The binder covered a patch of the target where strands carrying aromatic and aliphatic side chains meet a loop containing a tryptophan between two arginines, with a glutamate on a neighboring loop. The target was a gliding motility-associated C-terminal domain-containing protein from Hymenobacter, possibly just one domain of it, and the binder was an antibody Fv.

Target sequence: MTFSAPVEVRVEPALAIFIPNIFTPNHDGKNDVFELKLQYPRTFQLQVFNRWGREVFNTSTYGDFWTGSGASEGAYYYLCRYSTDCDPAEQTVKGWISLAP

Starting design: VH: EVQLQESGPSLVKPSQTLSLTCSVTGDSITKGERSWIRKFPGNKLEYMGYIMVDGDTGYHPSLKSRISITRDTSKNQYYLQLNSVTTEDTATYYCARGELDYWGQGTSVTVSS VL: DIVLTQSPATLSVTPGDSVSLSCRASQSVSSNLHWYQQKSHESPRLLIKYASTRVSGIPSRFSGSGSGTDFTLSINSVETEDFGMYFCQQDRSLNVTFGGGTKLEIK

This is the structural model for those sequences.
Amino acid sequence: MTFSAPVEVRVEPALAIFIPNIFTPNHDGKNDVFELKLQYPRTFQLQVFNRWGREVFNTSTYGDFWTGSGASEGAYYYLCRYSTDCDPAEQTVKGWISLAP
Amino acid sequence: EVQLQESGPSLVKPSQTLSLTCSVTGDSITKGERSWIRKFPGNKLEYMGYIMVDGDTGYHPSLKSRISITRDTSKNQYYLQLNSVTTEDTATYYCARGELDYWGQGTSVTVSS
Amino acid sequence: DIVLTQSPATLSVTPGDSVSLSCRASQSVSSNLHWYQQKSHESPRLLIKYASTRVSGIPSRFSGSGSGTDFTLSINSVETEDFGMYFCQQDRSLNVTFGGGTKLEIK
Repeated sequence: MTFSAPVEVRVEPALAIFIPNIFTPNHDGKNDVFELKLQYPRTFQLQVFNRWGREVFNTSTYGDFWTGSGASEGAYYYLCRYSTDCDPAEQTVKGWISLAP
Repeated sequence: EVQLQESGPSLVKPSQTLSLTCSVTGDSITKGERSWIRKFPGNKLEYMGYIMVDGDTGYHPSLKSRISITRDTSKNQYYLQLNSVTTEDTATYYCARGELDYWGQGTSVTVSS
Repeated sequence: DIVLTQSPATLSVTPGDSVSLSCRASQSVSSNLHWYQQKSHESPRLLIKYASTRVSGIPSRFSGSGSGTDFTLSINSVETEDFGMYFCQQDRSLNVTFGGGTKLEIK
């Protein structure tokens, strides 16, 4: 007879999200989209703006990531708002993503 | 039609703070990046910094310790503050929209005792 | 920072001449290179965006070419209103930079 362990180890989420700083939409199957990694999303919104602050992408669907189609190389500004099942308070993360060859 | 217009003093004494206002009509300042650019005697242009759609800012590294860009969205204005000015800050100052497709007329600022 | 070097510093021509202005970048900017005209006592005016796209309202005598590090602004049959300063600008990097300018003046 065996005891199952009742406790799962949780990682303390200082940041429950991973956001790359570069992607290469060159159709090689690697880093072809601006993919964010978020576990257990409850709410999600991602906006991407070009260098000049014009919105080029907006989604409220986790997994619907920006492909960079029609966009020039360079720096793009993102705003992401999210909550998770583990932390229902809305978090906002922002930063620059490089679109490279 | 989008218009940007700079206002502020034309003469500032060394060590003081230069404060400029950009008044914007025909476009909301929250719909894109807004920036400050200056042109030195001798026609050298310097991109000083920006304020983004969410109010976040970024500055030229040489100015980072003494520059501040802020905005008042209810007035559709944004502002430049440059602390501890020297004669090397004498320039024409422009405000501009992010694509740098619309510029203000520029305001000449002399830093002199 | 990406340095943009414009040459020549001054170009003296007679109206009707055709000219080319050079902009060289210290590292590749892809096609993120833009051209401006600035006349005395005026603000800069965007002429060409993304190396070769003429902005609406800019006369067809202006054209741009190049990619990577070497870029050219061409003016076919210079007119008297074309005299002034010309600047290139890059925004491939977050730190926007300008070239030192070329003065186009009457011979």

All structures and binding changes here were computed from predicted interfaces, not measured. Binder residues carry H: for the heavy chain or L: for the light chain, and target residues have no prefix. Numbering runs sequentially along each chain and follows no antibody scheme. Each variant was built on, and compared with, the best design so far, called the baseline.

H:M52V+L:S30Y sharply reduced predicted binding. The methionine in CDR-H2 had lain against Y77 and W96, while the CDR-L1 serine only grazed E73. The variant could not be placed reliably on the target, so its contacts are unknown. A short valine may have failed to reach the aromatic rings, but the bulky tyrosine could also have been responsible.

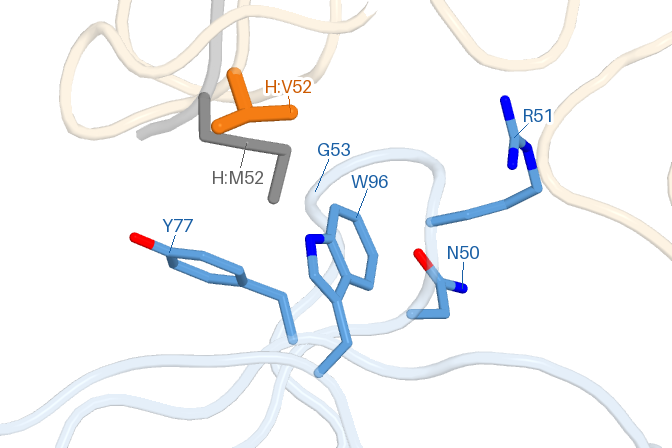
H:M52V near R51, Y77 and W96, with the old side chain in gray, the new one in orange and target residues in blue. Only one of the repeated predictions is pictured each time, with dashes for its possible hydrogen bonds; the discussion ignores those that don't recur across predictions.

H:G32S+L:S93I ranked lower. The CDR-H1 glycine had made only glancing contact with W52 and G53, as had the CDR-L3 serine with R51. This complex was also too uncertain to interpret, leaving the loss unexplained.

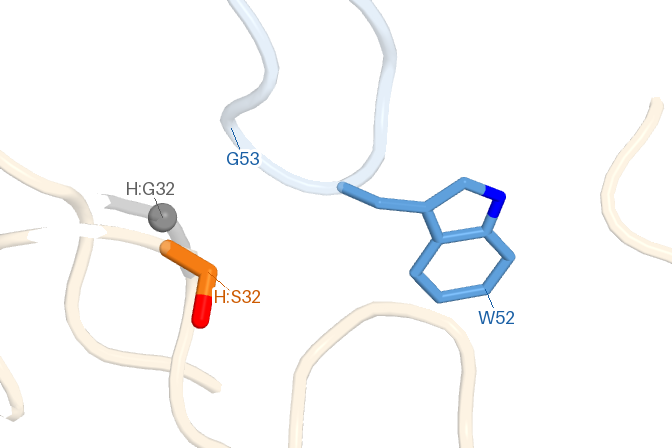
H:G32S beside W52 and G53.

H:E33Q improved predicted binding and became the baseline. This CDR-H1 glutamate had formed a salt bridge with R51. Glutamine instead hydrogen-bonded to the R51 backbone, keeping both the backbone hydrogen bond and the packing with W52, while L:D91 and L:S93 gained contacts with R51. Unlike a carboxylate, an amide can donate a hydrogen bond, which may have suited this loop better than a charge did.

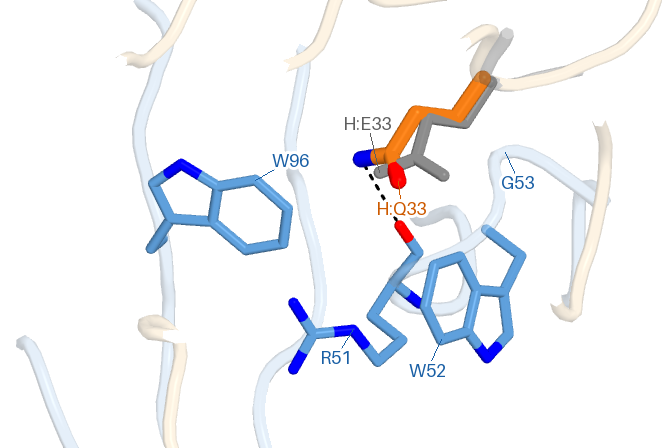
H:E33Q with R51, W52, G53 and W96.

With H:D56L+H:E99Y, computed binding went down steeply. The CDR-H2 aspartate had rested against K94, and the CDR-H3 glutamate against W52. No dependable binding arrangement emerged. Tyrosine might have crowded W52, though the pair did not separate the two effects.

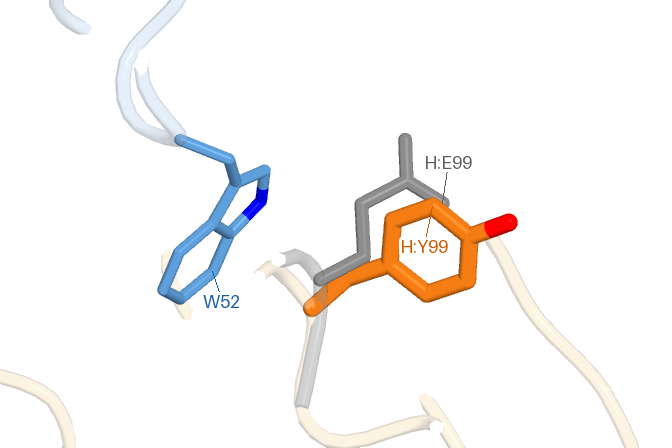
H:E99Y near W52, with the variant laid onto the earlier design's pose.

H:V53F+H:D56L outperformed the baseline in silico and replaced it. In CDR-H2, valine had touched F49 and G53, and phenylalanine extended that reach to Y77 and L79. Leucine traded the aspartate's contact with K94 for Y77 and W96. H:Y47 and L:V96 also closed in on W52, although H:Y50 lost its hydrogen bond to W96. Fuller coverage of the hydrophobic strands plausibly explained the gain, which belonged to the pair. Leucine's presence here cast suspicion on H:E99Y in the previous variant.

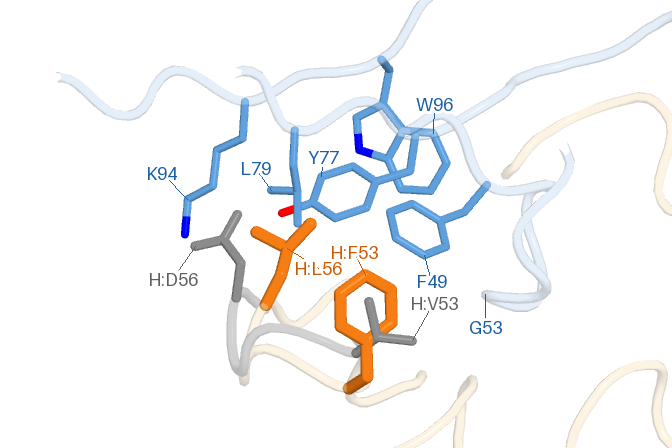
H:V53F+H:D56L among F49, Y77, L79, K94 and W96.

L:D91K ranked far lower. The CDR-L3 aspartate had hydrogen-bonded to W52. Lysine still touched that residue but bonded to the R51 backbone instead, and L:R92 lost its packing against E73 and G74. Giving up a hydrogen-bond acceptor at the tryptophan while putting a positive charge beside an arginine was probably costly.

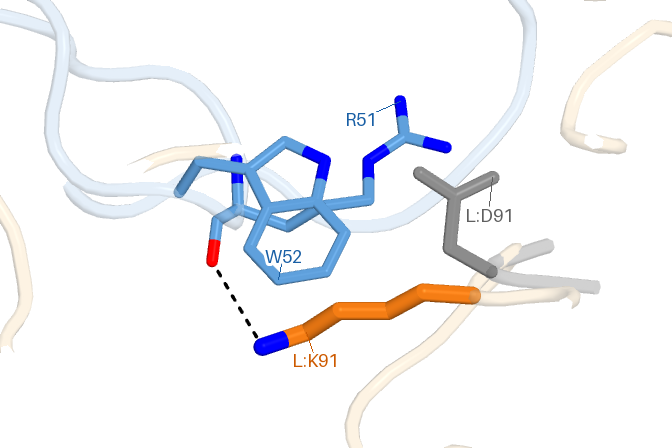
L:D91K beside R51 and W52.

L:S30V+L:L94Y underperformed by a wide margin in silico. The serine had been in contact with E73, whereas valine made no lasting contact. In CDR-L3, tyrosine retained the leucine's backbone hydrogen bond to R51 and its contact with W96, but lost A75. L:R92 also left G74. The light chain seemed to sit less snugly, though neither edit could be singled out.

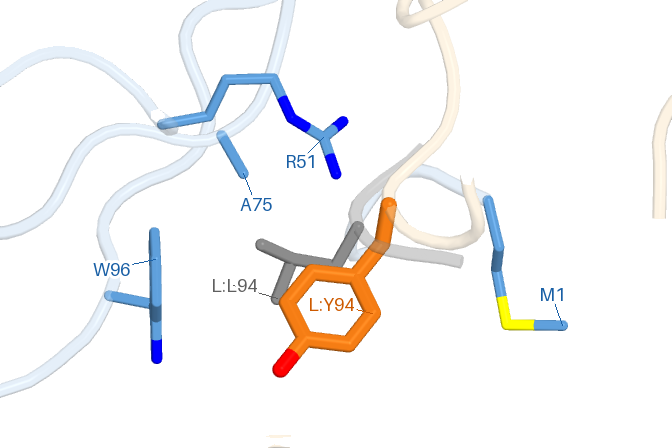
L:L94Y with R51, A75 and W96.

For H:G32L+H:G55D, computed binding went up, and both edits joined the baseline. Where glycine had only brushed W52 and G53, leucine lay against R54, whose long aliphatic stem offers a surface for nonpolar packing. Position 55 in CDR-H2 had no persistent target contact before or after. H:M52 gained contact with W96, and H:R97 came close to the like-charged R54. Leucine offered the more visible explanation, but an indirect contribution from the aspartate remained possible.

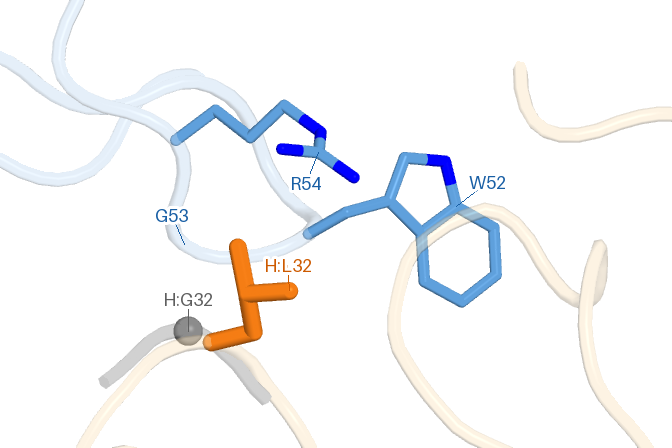
H:G32L beside W52, G53 and R54.

H:D54Y reduced predicted binding. This CDR-H2 aspartate had rested against Y77, hydrogen-bonded to it and formed a salt bridge with K94. Tyrosine exchanged all of that for contact with L79, and H:M52 lost G53 and Y77. Even next to a hydrophobic patch, a well-paired carboxylate appeared to be worth more than another ring.

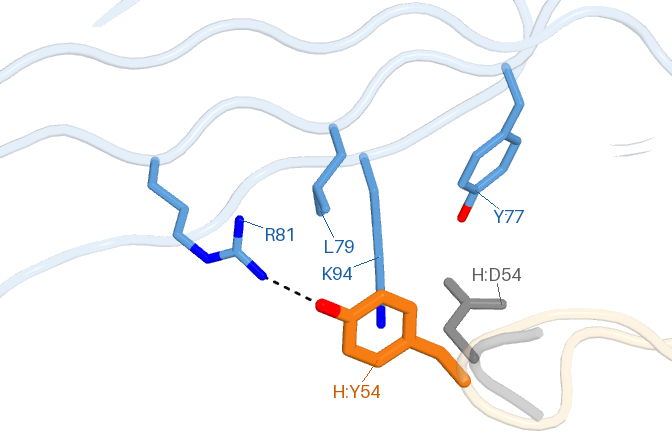
H:D54Y among Y77, L79, R81 and K94.

Computed binding also fell with H:E99M. In this baseline the glutamate touched both W52 and R54 and formed a salt bridge with the arginine. Methionine kept only W52. The acid had probably been useful in balancing R54, especially with the positive H:R97 nearby.

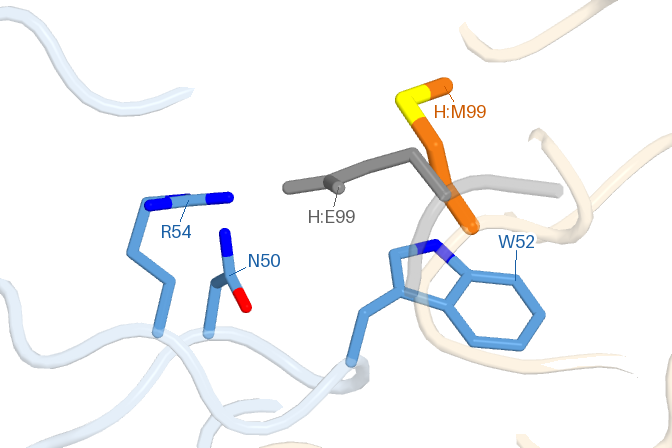
H:E99M with N50, W52 and R54.

H:L32E+H:F53I ranked below the baseline. Glutamate gave up the leucine's contact with R54 and merely skimmed W52. Isoleucine held on to F49 but not to G53, Y77 or L79. Both edits thinned the packing, so either could have contributed.

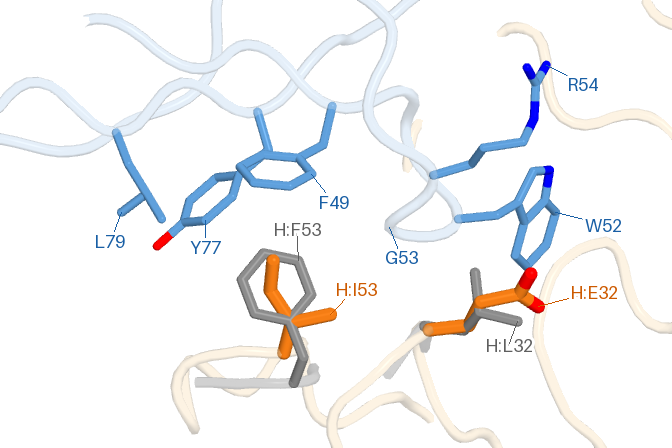
H:L32E+H:F53I with F49, W52, R54, Y77 and L79.

L:L94K left predicted binding essentially unchanged and was not kept. Lysine lost the leucine's packing against R51, A75 and W96 but preserved the backbone hydrogen bond to R51. That side-chain packing may have been dispensable, or offset by new contacts, including a hydrogen bond from H:E99 to N50.

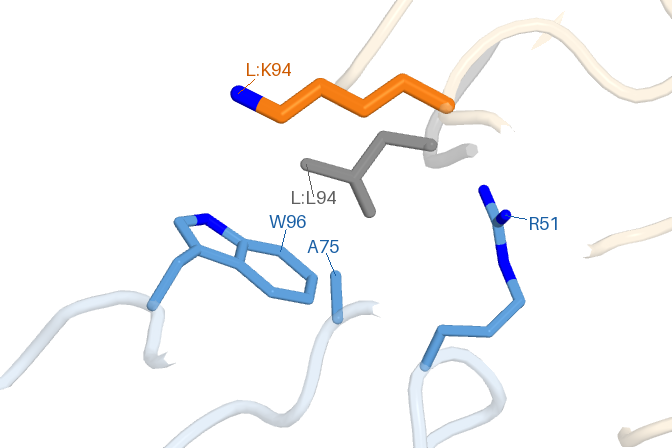
L:L94K near R51, A75 and W96.

L:Y50S ranked about level with the baseline, which stayed in place. The CDR-L2 tyrosine had by now only a marginal contact with S72, and serine had no consistent partner. The ring apparently contributed little at this edge of the interface.

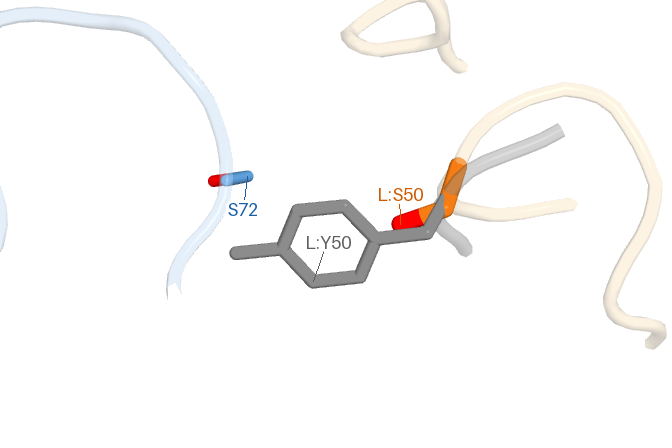
L:Y50S near S72.

H:L32G+H:F53V greatly reduced predicted binding. Restoring these starting residues removed the leucine's contact with R54 and left valine touching F49 and Y77 without reaching G53 or L79. H:D54 also lost its hydrogen bond to Y77. The larger side chains seemed to support neighboring interactions as well as their own, though their shares were not separated.

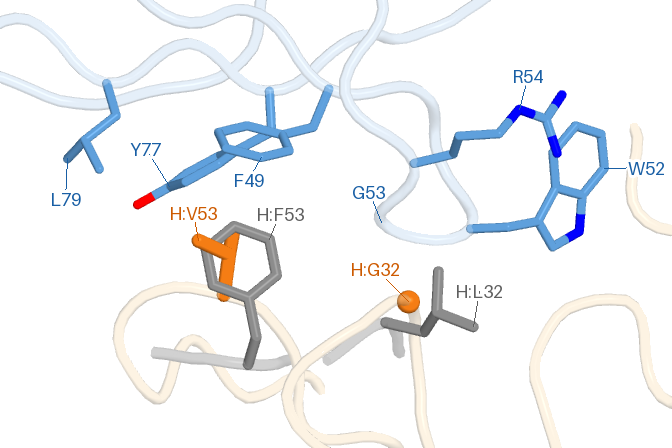
H:L32G+H:F53V with F49, W52, R54, Y77 and L79.

H:R97T+L:Y50L underperformed in silico. Threonine removed the CDR-H3 arginine's positive charge from beside R54, leucine lost the tyrosine's slight contact with S72, and neither new residue engaged the target steadily. The contacts did not explain the loss. Since serine had been tolerated at L:Y50, the arginine may have had a structural role, but leucine was never tested alone.

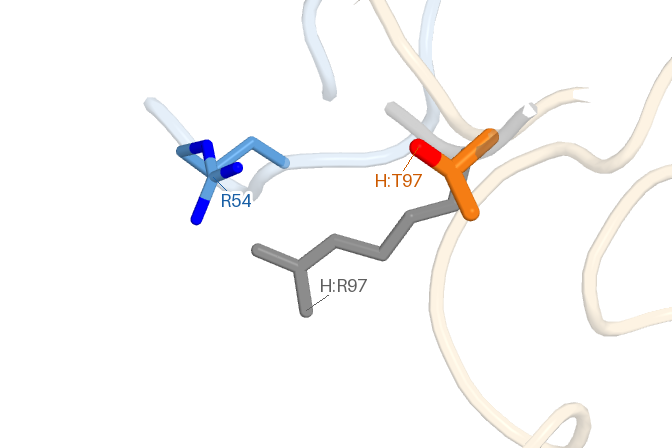
H:R97T near R54.

With H:F53V+H:L56F, computed binding went down. Valine retained only F49 from the phenylalanine's contacts, and the new ring at position 56 touched Y77 and K94 where leucine had touched Y77 and W96. H:Y50 regained its hydrogen bond to W96. Moving the aromatic ring along CDR-H2 apparently did not make up for the coverage lost at position 53.

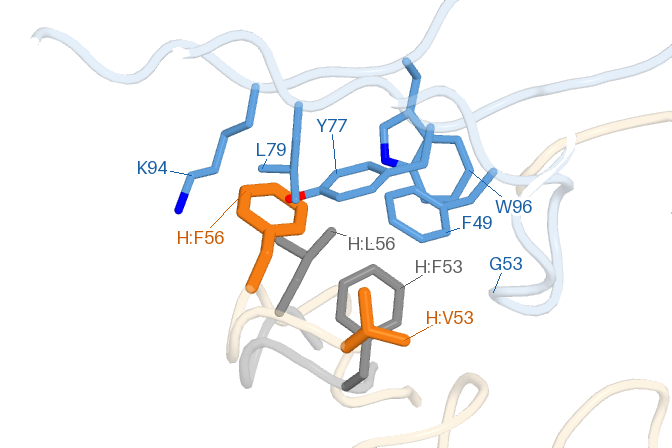
H:F53V+H:L56F among F49, Y77, L79, K94 and W96.

H:F53E on its own ranked far lower. Packing against F49, G53, Y77 and L79 vanished, leaving a backbone hydrogen bond to Y77. H:D54 gained a salt bridge with R81 but lost its own hydrogen bond to Y77. A charged side chain was probably a poor match for this largely nonpolar surface.

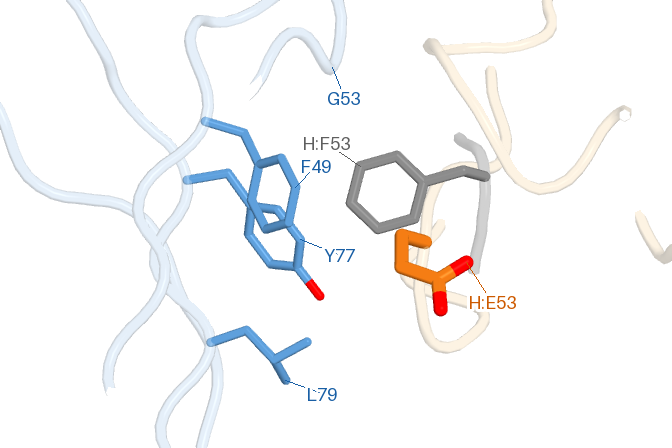
H:F53E with F49, G53, Y77 and L79.

H:L32E+L:N32Y caused a large drop in predicted binding. This time glutamate kept the leucine's contact with R54 and added a salt bridge. In CDR-L1, tyrosine preserved the asparagine's hydrogen bond to the E73 backbone and added packing there. Those local gains did not explain the result. H:M52 and H:L56 both lost W96, and H:Y47 lost W52, suggesting that the wider fit had suffered.

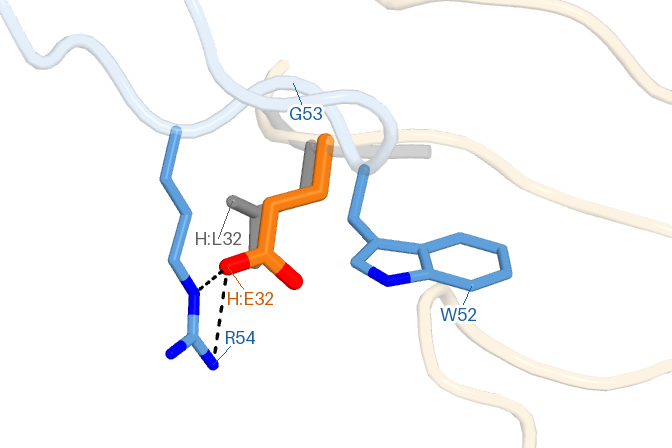
H:L32E beside W52, G53 and R54.

The best design overall carried H:G32L+H:E33Q+H:V53F+H:G55D+H:D56L, with the light chain unaltered. It ranked far higher than the starting design, and its interface was predicted with confidence.

Final design: VH: EVQLQESGPSLVKPSQTLSLTCSVTGDSITKLQRSWIRKFPGNKLEYMGYIMFDDLTGYHPSLKSRISITRDTSKNQYYLQLNSVTTEDTATYYCARGELDYWGQGTSVTVSS VL: DIVLTQSPATLSVTPGDSVSLSCRASQSVSSNLHWYQQKSHESPRLLIKYASTRVSGIPSRFSGSGSGTDFTLSINSVETEDFGMYFCQQDRSLNVTFGGGTKLEIK

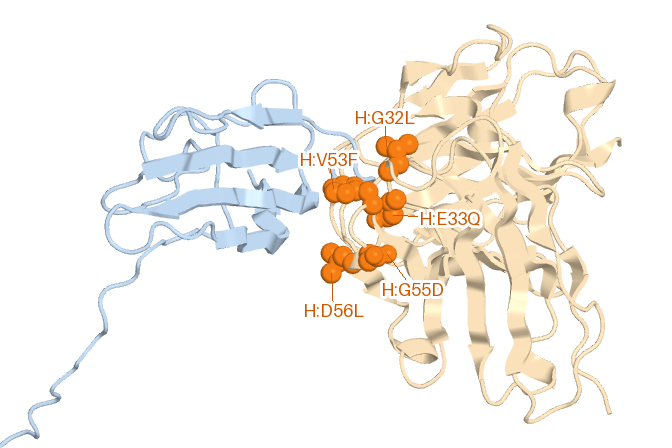
The whole final complex, with the target in pale blue, the binder in pale orange and side chains that differ from the start as orange spheres.

On the target's strands, the predictions favored broad hydrophobic coverage from CDR-H2. The best arrangement had phenylalanine at H:53 spanning F49, G53, Y77 and L79, methionine at H:52 and leucine at H:56 against Y77 and W96, and aspartate at H:54 pairing with Y77 and K94. Around the R51 to R54 loop, they favored neutral glutamine at H:33, an acid at L:91 to hydrogen-bond with W52, and another at H:99 to pair with R54. Leucine at H:32 against R54 was also part of the best design, though it was never tested alone. The light chain added backbone hydrogen bonds to R51 and held E73 through L:N32 and L:R92, while L:50 tolerated serine and L:94 tolerated lysine.

The predictions argued against a charge at H:53, a positive residue at L:91, and swapping the paired acids at H:54 and H:99 for hydrophobic side chains. Smaller residues at H:53 also fared poorly, although always alongside another edit. A salt bridge alone was no guarantee of better predicted binding, and the favored designs combined selected polar partners with close packing around W52, Y77 and W96.